The binder, an antibody Fv, covers a patch of a bacterial HPr family phosphocarrier protein where helices meet a β-strand and its neighboring loops. The surface mixes nonpolar side chains with several lysines.

Target: MKEFKYVITDAEGIHARPAGELVKAAKEFSSKITITKDGKSGDCKKIFGVMALAVKCGNEVTITVEGEDEEAAAAKIEEFMKSNM

Starting design: VH: EVQLVQSGAEVKKPGASVKVSCKASGYTYDGYLAHWVRQAPGQGLEWIGGILVSIDLIKYRQKFQGRVTMTADTSTSTVYMELSSLRSEDTAVYYCAREPGVIPPGSSDELTEVWGQGTLVTVSS VL: DVQVTQSPSSLSASVGDRVTITCRSSQSTEEESGLIELSWYLHKPGKAPQLLIYEASNRASGVPDRFSGSGSGTDFTLTISSLQPEDFATYYCMQRVGLISTFGQGTKVEIK

Predicted complex (target, then binder):
Amino acid sequence: MKEFKYVITDAEGIHARPAGELVKAAKEFSSKITITKDGKSGDCKKIFGVMALAVKCGNEVTITVEGEDEEAAAAKIEEFMKSNM
Amino acid sequence: EVQLVQSGAEVKKPGASVKVSCKASGYTYDGYLAHWVRQAPGQGLEWIGGILVSIDLIKYRQKFQGRVTMTADTSTSTVYMELSSLRSEDTAVYYCAREPGVIPPGSSDELTEVWGQGTLVTVSS
Amino acid sequence: DVQVTQSPSSLSASVGDRVTITCRSSQSTEEESGLIELSWYLHKPGKAPQLLIYEASNRASGVPDRFSGSGSGTDFTLTISSLQPEDFATYYCMQRVGLISTFGQGTKVEIK
Repeated sequence: MKEFKYVITDAEGIHARPAGELVKAAKEFSSKITITKDGKSGDCKKIFGVMALAVKCGNEVTITVEGEDEEAAAAKIEEFMKSNM
Repeated sequence: EVQLVQSGAEVKKPGASVKVSCKASGYTYDGYLAHWVRQAPGQGLEWIGGILVSIDLIKYRQKFQGRVTMTADTSTSTVYMELSSLRSEDTAVYYCAREPGVIPPGSSDELTEVWGQGTLVTVSS
Repeated sequence: DVQVTQSPSSLSASVGDRVTITCRSSQSTEEESGLIELSWYLHKPGKAPQLLIYEASNRASGVPDRFSGSGSGTDFTLTISSLQPEDFATYYCMQRVGLISTFGQGTKVEIK
């Protein structure tokens, strides 16, 4: 299991476009990918799993990745978030 | 195991309004997309609109814009759809559905899309 | 609004037949969210619609292997590899763009 934290810097938080792109990136991997904010969790492979957390600029999220490709998945998602969120 | 229970059948006159409720059992969190779909006699399914409850994101199909209002009461896990200025062509079975978002704490259950049983709304003169 | 057209509008088939239904959209689902948001539903009179396929090709939980979906862009296909008695129903594709969903007009699959 791999885990990392990230603080959202996009002024509009995780809105529909970045949420959809995060979901698309997550779907490249077979691992289970979970986004958590303030004790609430969503599936990163479902757009409403991400959007329903109402993540705003300055909020910290925890990404949890578990599966056979977890190393590659965690690295890719962290890079994606740093570049796009 | 979430179930959606809708309010009972309604008979209305043209020009009236109808408000249909959709209450979830076994689901206590407000992180979901709720949406409404109808089927008129002899017609296909028609999406009306949806609400992402946690962020108050509401979208309506253009033809219903101005006549439909969707609301949610998170304390009762209930979503409502109100359709005003009713016409005979609004006679249909109205379905609510929920697409999951937030995973309940301590849950490992697979979240799936859930549908209500349907509510017949009849508009007759 | 997006236009979604299914073909055929109806078909007659026997148990064991391979059935193919197509869905064509006026706009690609990927433009708003970056995702393929195309779903297939089964609907029987007196019952709520049942999700079969989401995101063009993924079977929903509990859906038999005989159902498969494919396609991208504006053209999508639902295939039933070997029709069973419980599969006689009306099938709908649904596309979501910009969080607005549009159903196709439906395809009625009848016995015989």

All structures and outcomes here come from computed models, not from measurement. Numbering is sequential along each chain. Binder residues are labeled heavy or light, and all others belong to the target. Each variant is made from, and compared with, the best so far, called the working design.

The first variant changes heavy Gly101 to Val and heavy Pro104 to Leu, both in CDR-H3. The glycine only grazes the target around Phe48 and Gly49, and the proline has no steady contact. With these edits, predicted affinity rises, and both are kept. The pose shifts, setting the valine against Phe48 and Gly49 and the leucine against Lys40. Added nonpolar contact probably helps, though neither edit is tested alone.

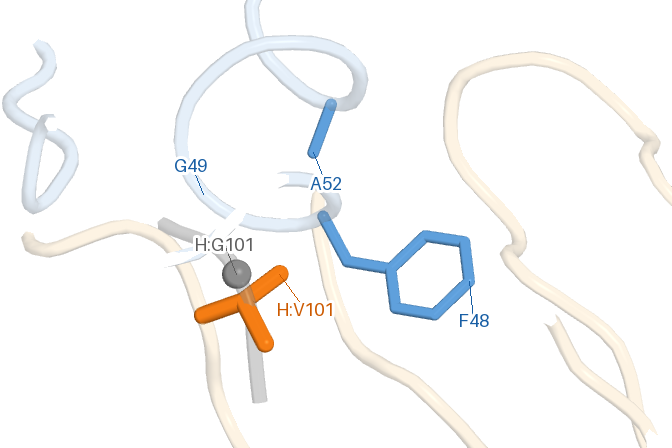
Heavy Gly101 to Val, with the old residue gray, the new one orange, and target Phe48, Gly49 and Ala52 blue. Only one of the repeated predictions is pictured each time, with dashes for its possible hydrogen bonds; the text counts only contacts that most of the models share.

Heavy Leu57 to Val is paired with heavy Val102 to Gly. The old leucine brushes Phe48, while the old valine rests against Lys40, Ala52 and Leu53. The modeled complex suggests about the same binding, so the working design stays. The binder takes a different pose, in which the glycine forms a backbone hydrogen bond with Asp43, perhaps offsetting the lost side chain.

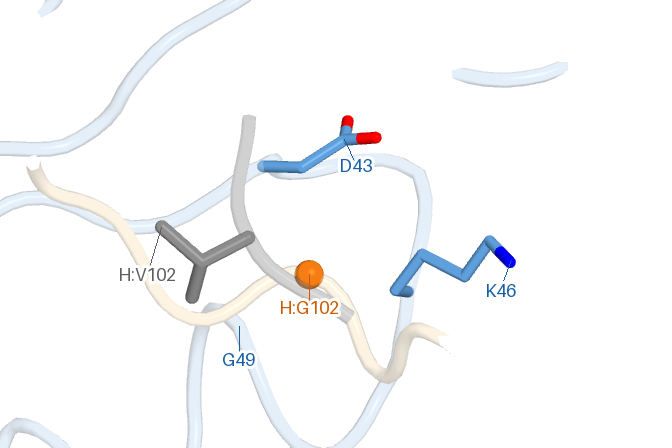
Heavy Val102 to Gly near target Asp43, Lys46 and Gly49, with the old binder laid onto the new pose.

Light Gly98 to Phe alters a CDR-L3 residue that only just reaches Phe48. This variant is predicted to be a stronger binder and becomes the working design. The ring meets Ala16, Ile47, Phe48 and Met51, apparently covering a hydrophobic patch that glycine leaves open. Light Ser33 also gains contact with Lys24.

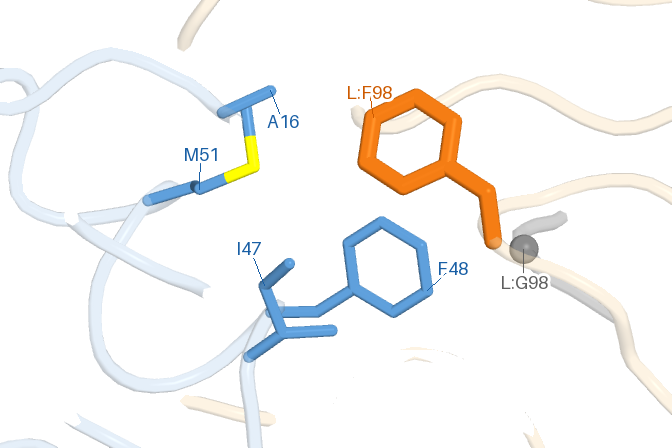
Light Gly98 to Phe with target Ala16, Ile47, Phe48 and Met51.

Heavy Ser107 to Gln changes a CDR-H3 residue with no lasting target contact. The computed interaction keeps about the same strength, and the edit is dropped. Glutamine finds no partner either, which likely explains the result.

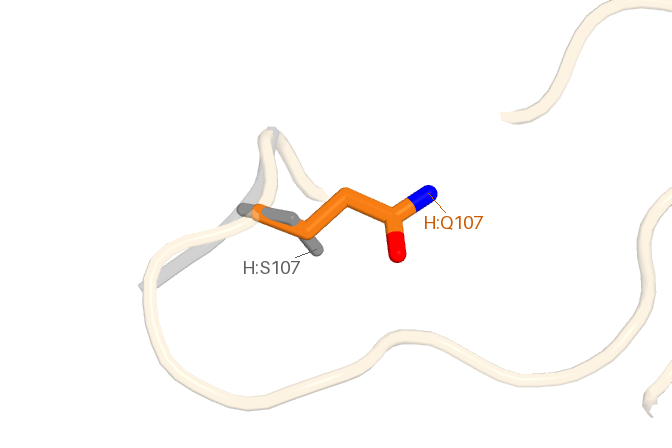
Heavy Ser107 to Gln, with no target residue close enough to draw.

Heavy Leu52 to Phe, in CDR-H2, comes with light Leu35 to Tyr, in CDR-L1. The heavy leucine lies against Phe48, Met51 and Ala52, the light one against Ile47. With both introduced, predicted affinity falls sharply. The tyrosine keeps Ile47, but the phenylalanine loses Met51, heavy Val101 leaves Gly49, and heavy Ser54 loses its hydrogen bond to the Ala52 backbone. One or both rings may be too bulky.

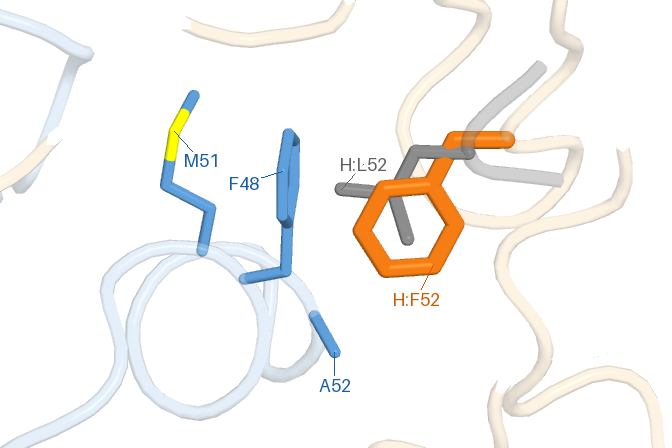
Heavy Leu52 to Phe with target Phe48, Met51 and Ala52.

Heavy Val102 to Ser replaces the side chain touching Lys40, Ala52 and Leu53. The model suggests looser binding. Serine only skims Ser41 and Ala52, and a new salt bridge from heavy Asp30 to Lys40 seemingly fails to repay the lost nonpolar contact.

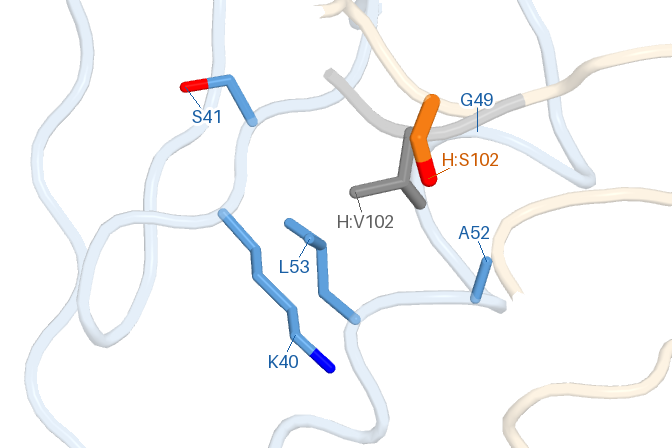
Heavy Val102 to Ser with target Lys40, Ser41, Ala52 and Leu53.

The next variant combines heavy Val101 to Arg, heavy Asp109 to Leu and light Gly34 to Lys. The valine contacts Phe48 and Gly49, the aspartate forms a salt bridge with Lys32, and the glycine grazes Val23 and Ile47. The result is a weaker predicted binder. Arginine keeps the valine's contacts, but neither other newcomer engages the target, and light Ser33 leaves Lys24. The lost salt bridge, or extra positive charge near the target's lysines, could be responsible.

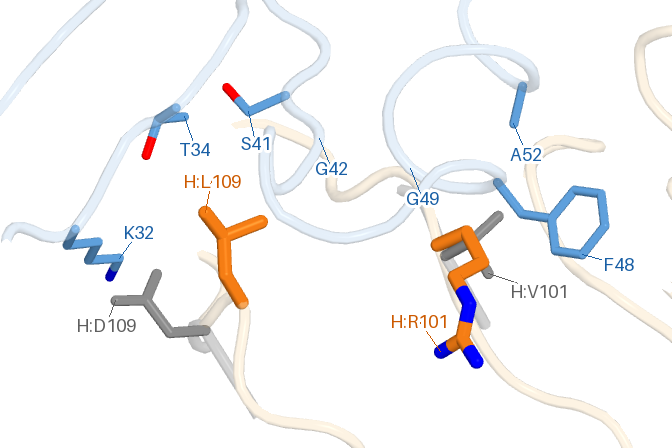
Heavy Val101 to Arg and heavy Asp109 to Leu with target Lys32, Phe48 and Gly49.

Heavy Leu52 to Val, heavy Ile103 to Met and light Ser33 to Tyr come together. The leucine touches Phe48, Met51 and Ala52, the isoleucine shares a backbone hydrogen bond with Ser41, and the serine meets Lys24. The modeled interaction roughly holds its strength, and no edit is kept. The new valine loses Met51, the tyrosine makes only glancing contact, and heavy Leu57 gains Phe48. Methionine preserves the hydrogen bond, presumably because it runs through the backbone.

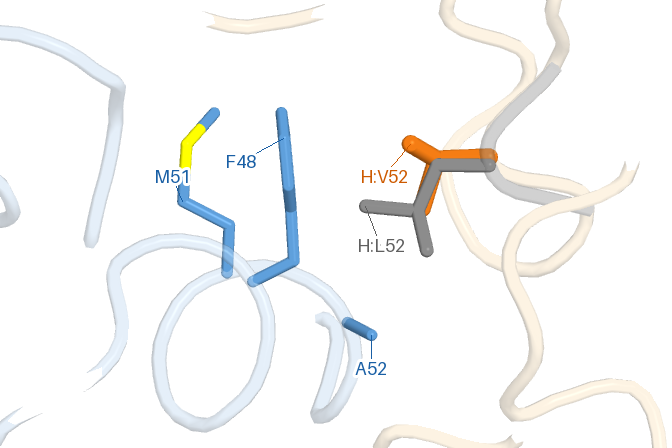
Heavy Leu52 to Val with target Phe48, Met51 and Ala52.

Heavy Val101 to Ala and heavy Leu104 to Asp replace the valine on Phe48 and Gly49 and the leucine on Lys40. With this pair, predicted affinity falls. Alanine reaches only Phe48, while aspartate stays against Lys40 and adds a salt bridge. That charge pairing appears not to make up for the smaller nonpolar surface.

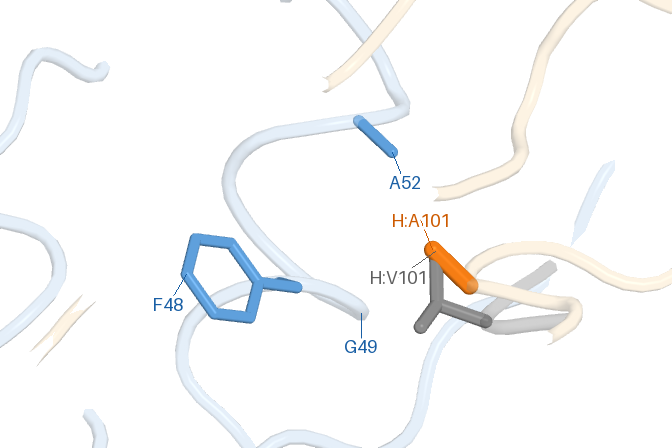
Heavy Val101 to Ala with target Phe48, Gly49 and Ala52.

Heavy Leu52 to Asp and heavy Leu104 to Gly exchange two leucines, the first touching Phe48, Met51 and Ala52, the second Lys40. The modeled complex indicates much looser binding. The pose is different, with the aspartate scarcely reaching Phe48 and the glycine disengaged. Placing a charge against a hydrophobic surface is probably costly, and losing the Lys40 contact may add to it.

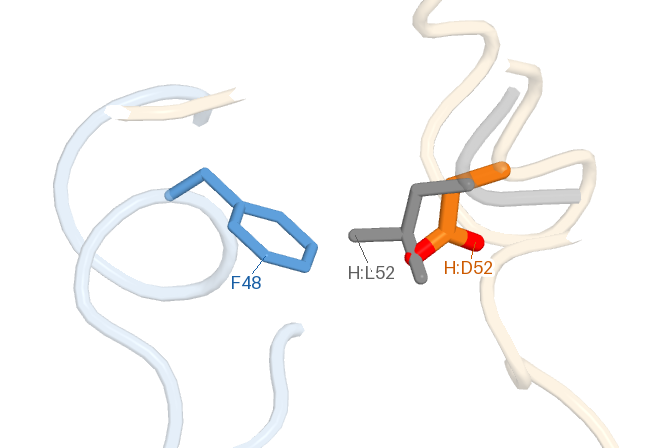
Heavy Leu52 to Asp near target Phe48, with the old binder laid onto the new pose.

Another variant carries heavy Val101 to Phe, heavy Val102 to Ile and light Glu31 to Asp. The first valine contacts Phe48 and Gly49, the second Lys40, Ala52 and Leu53, and the glutamate nothing steadily. It is predicted to be a stronger binder, and all three edits enter the working design. Phenylalanine adds Lys46, isoleucine adds Ser41, and aspartate remains unengaged. The broader CDR-H3 contact plausibly outweighs the loss of the heavy Asp109 salt bridge and the light Ser33 contact.

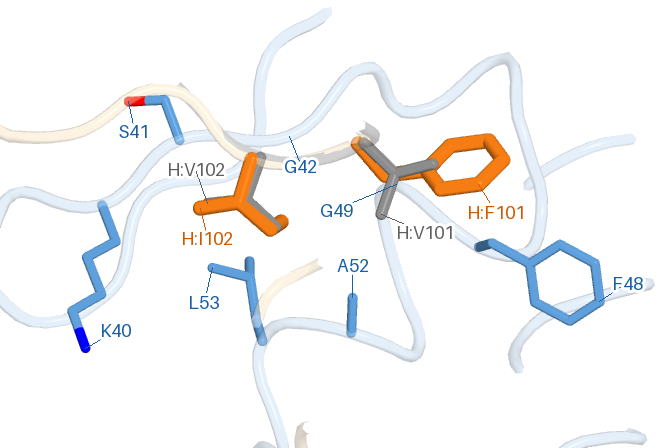
Heavy Val101 to Phe and heavy Val102 to Ile with target Lys40, Ser41, Phe48 and Gly49.

Heavy Phe101 to Ile is tried with heavy Ile102 to Val. The ring lies against Lys46, Phe48 and Gly49, and the old isoleucine against Lys40, Ser41, Ala52 and Leu53. The computed interaction loses much of its strength. Heavy Ile101 retains only Phe48, and heavy Val102 gives up Ser41. A branched side chain may be unable to span the surface that the flat ring covers.

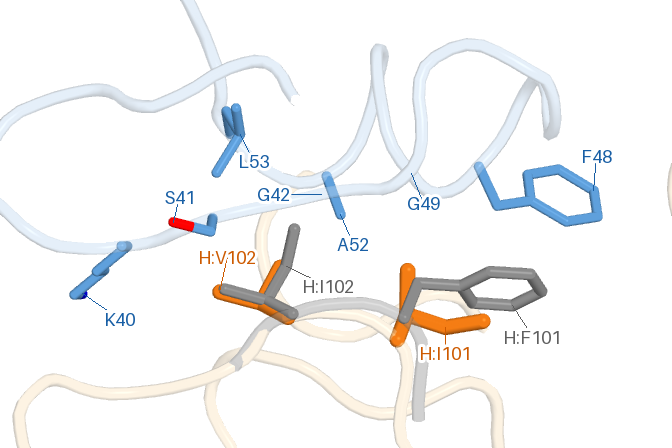
Heavy Phe101 to Ile and heavy Ile102 to Val with target Ser41, Phe48 and Gly49.

Heavy Phe101 to Arg accompanies light Phe98 to Leu. Both rings touch Phe48, the heavy one also meeting Lys46 and Gly49, the light one Ile47 and Met51. With these edits, predicted affinity drops steeply. Arginine has no steady contact, leucine merely brushes Phe48, and the pose shifts, breaking the heavy Ser54 hydrogen bond. Lost aromatic contact around Phe48 is a likely cause.

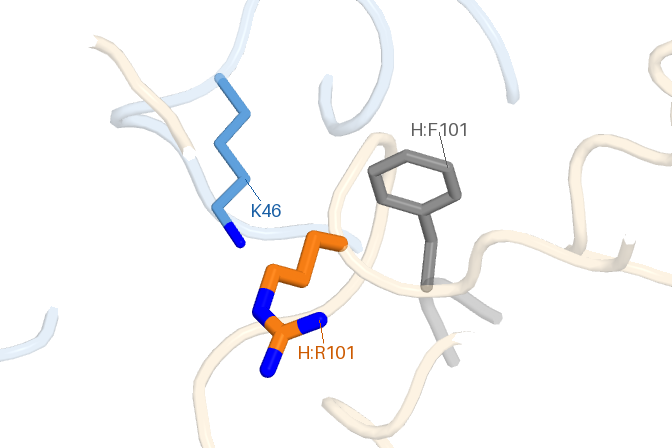
Heavy Phe101 to Arg near target Lys46, with the old binder laid onto the new pose.

Heavy Ile103 to Pro and light Leu99 to Phe alter, respectively, the backbone partner of Ser41 and a CDR-L3 contact with Phe48. The model points to far looser binding. The phenylalanine keeps Phe48, and proline rests on Ser41 and Gly42, but the hydrogen bond disappears, and heavy Ile102 and heavy Leu104 both leave Lys40. Proline lacks an amide hydrogen and restricts the backbone, which may disrupt pairing with the target strand.

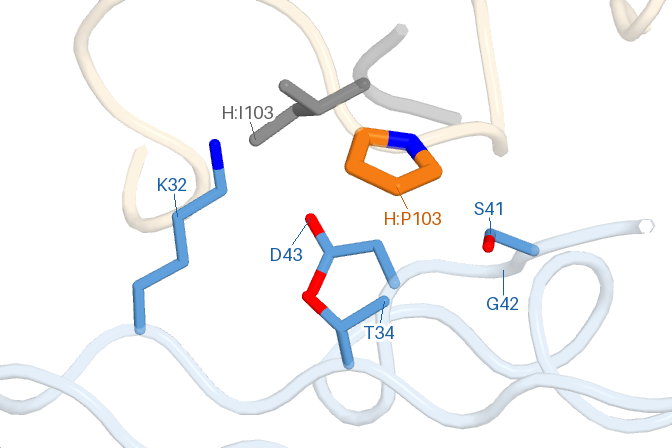
Heavy Ile103 to Pro near target Ser41 and Gly42, with the old binder laid onto the new pose.

Heavy Leu52 to Val returns, now with heavy Pro105 to Asp. Here the leucine touches Phe48 and Ala52, and the proline Gly39. The predicted interaction weakens greatly. In a shifted pose, valine holds only Phe48, aspartate has no steady partner, and the heavy Ser54 hydrogen bond is lost. Since an earlier variant tolerates this valine, the proline edit is suspect, although the surrounding residues differ.

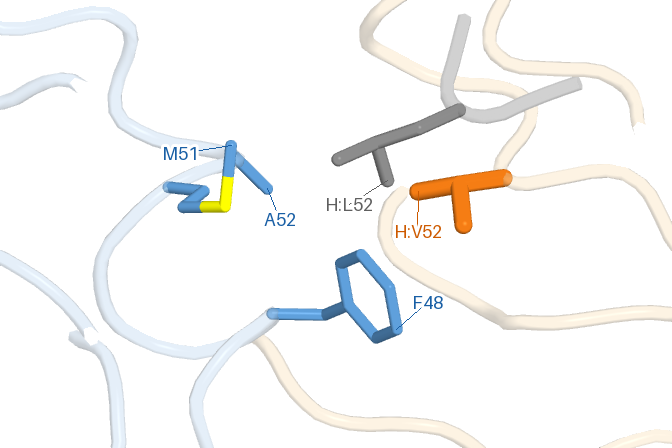
Heavy Leu52 to Val with target Phe48, Met51 and Ala52.

Heavy Ile102 to Met changes the residue lying against Lys40, Ser41, Ala52 and Leu53. This variant is expected to be a weaker binder. Methionine keeps only Lys40, suggesting that a compact, branched side chain fits this spot better than a long, flexible one.

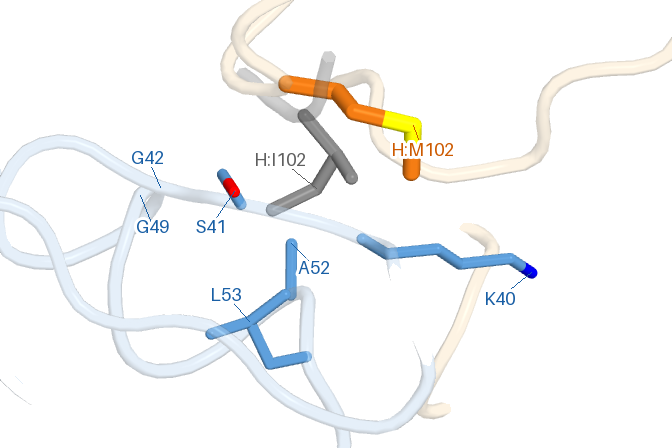
Heavy Ile102 to Met with target Lys40, Ser41, Ala52 and Leu53.

Heavy Asp56 to Gly is combined with heavy Ile102 to Val. The CDR-H2 aspartate has no steady contact, and the isoleucine touches Lys40, Ser41, Ala52 and Leu53. The modeled interaction keeps about the same strength, so the working design stands. Valine loses only Ser41. Its apparent tolerance here points to heavy Phe101 to Ile as the main cost in their earlier pairing.

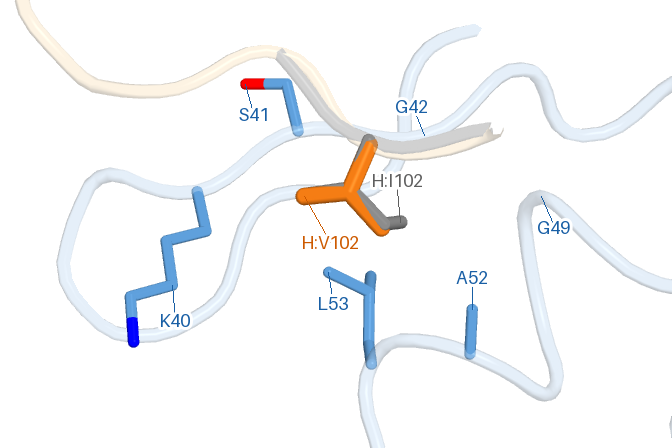
Heavy Ile102 to Val with target Lys40, Ser41, Ala52 and Leu53.

The best design overall carries heavy Phe101, heavy Ile102, heavy Leu104, light Asp31 and light Phe98. It is predicted to bind far better than the start, with a confidently modeled interface.

Final design: VH: EVQLVQSGAEVKKPGASVKVSCKASGYTYDGYLAHWVRQAPGQGLEWIGGILVSIDLIKYRQKFQGRVTMTADTSTSTVYMELSSLRSEDTAVYYCAREPFIILPGSSDELTEVWGQGTLVTVSS VL: DVQVTQSPSSLSASVGDRVTITCRSSQSTEDESGLIELSWYLHKPGKAPQLLIYEASNRASGVPDRFSGSGSGTDFTLTISSLQPEDFATYYCMQRVFLISTFGQGTKVEIK

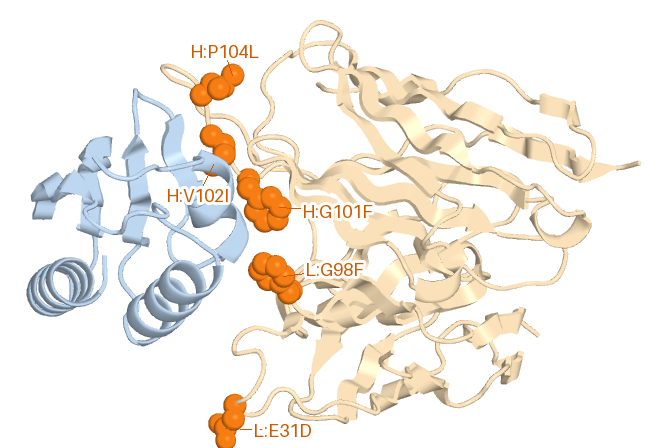
The whole final complex, with the target pale blue, the binder pale orange, and side chains that differ from the start as orange spheres.

The predictions favor a hydrophobic enclosure around target Phe48. Aromatic rings suit heavy 101, reaching Lys46 and Gly49, and light 98, reaching Ile47 and Met51, while leucines at heavy 33, heavy 52 and light 99 complete the surround. Along the target strand, they favor a branched nonpolar residue, Ile or Val, at heavy 102 and a backbone at heavy 103 that can hydrogen-bond to Ser41, with heavy Leu104 on Lys40 and heavy Pro105 on Gly39. The favored designs also retain the hydrogen bond from heavy Ser54 to Ala52.

Single edits argue against Ser or Met at heavy 102. Less directly, combined edits argue against Ala, Ile or Arg at heavy 101, Phe or Asp at heavy 52, and Pro at heavy 103. Variants that trade nonpolar contact for a salt bridge to Lys40 are predicted to bind more weakly.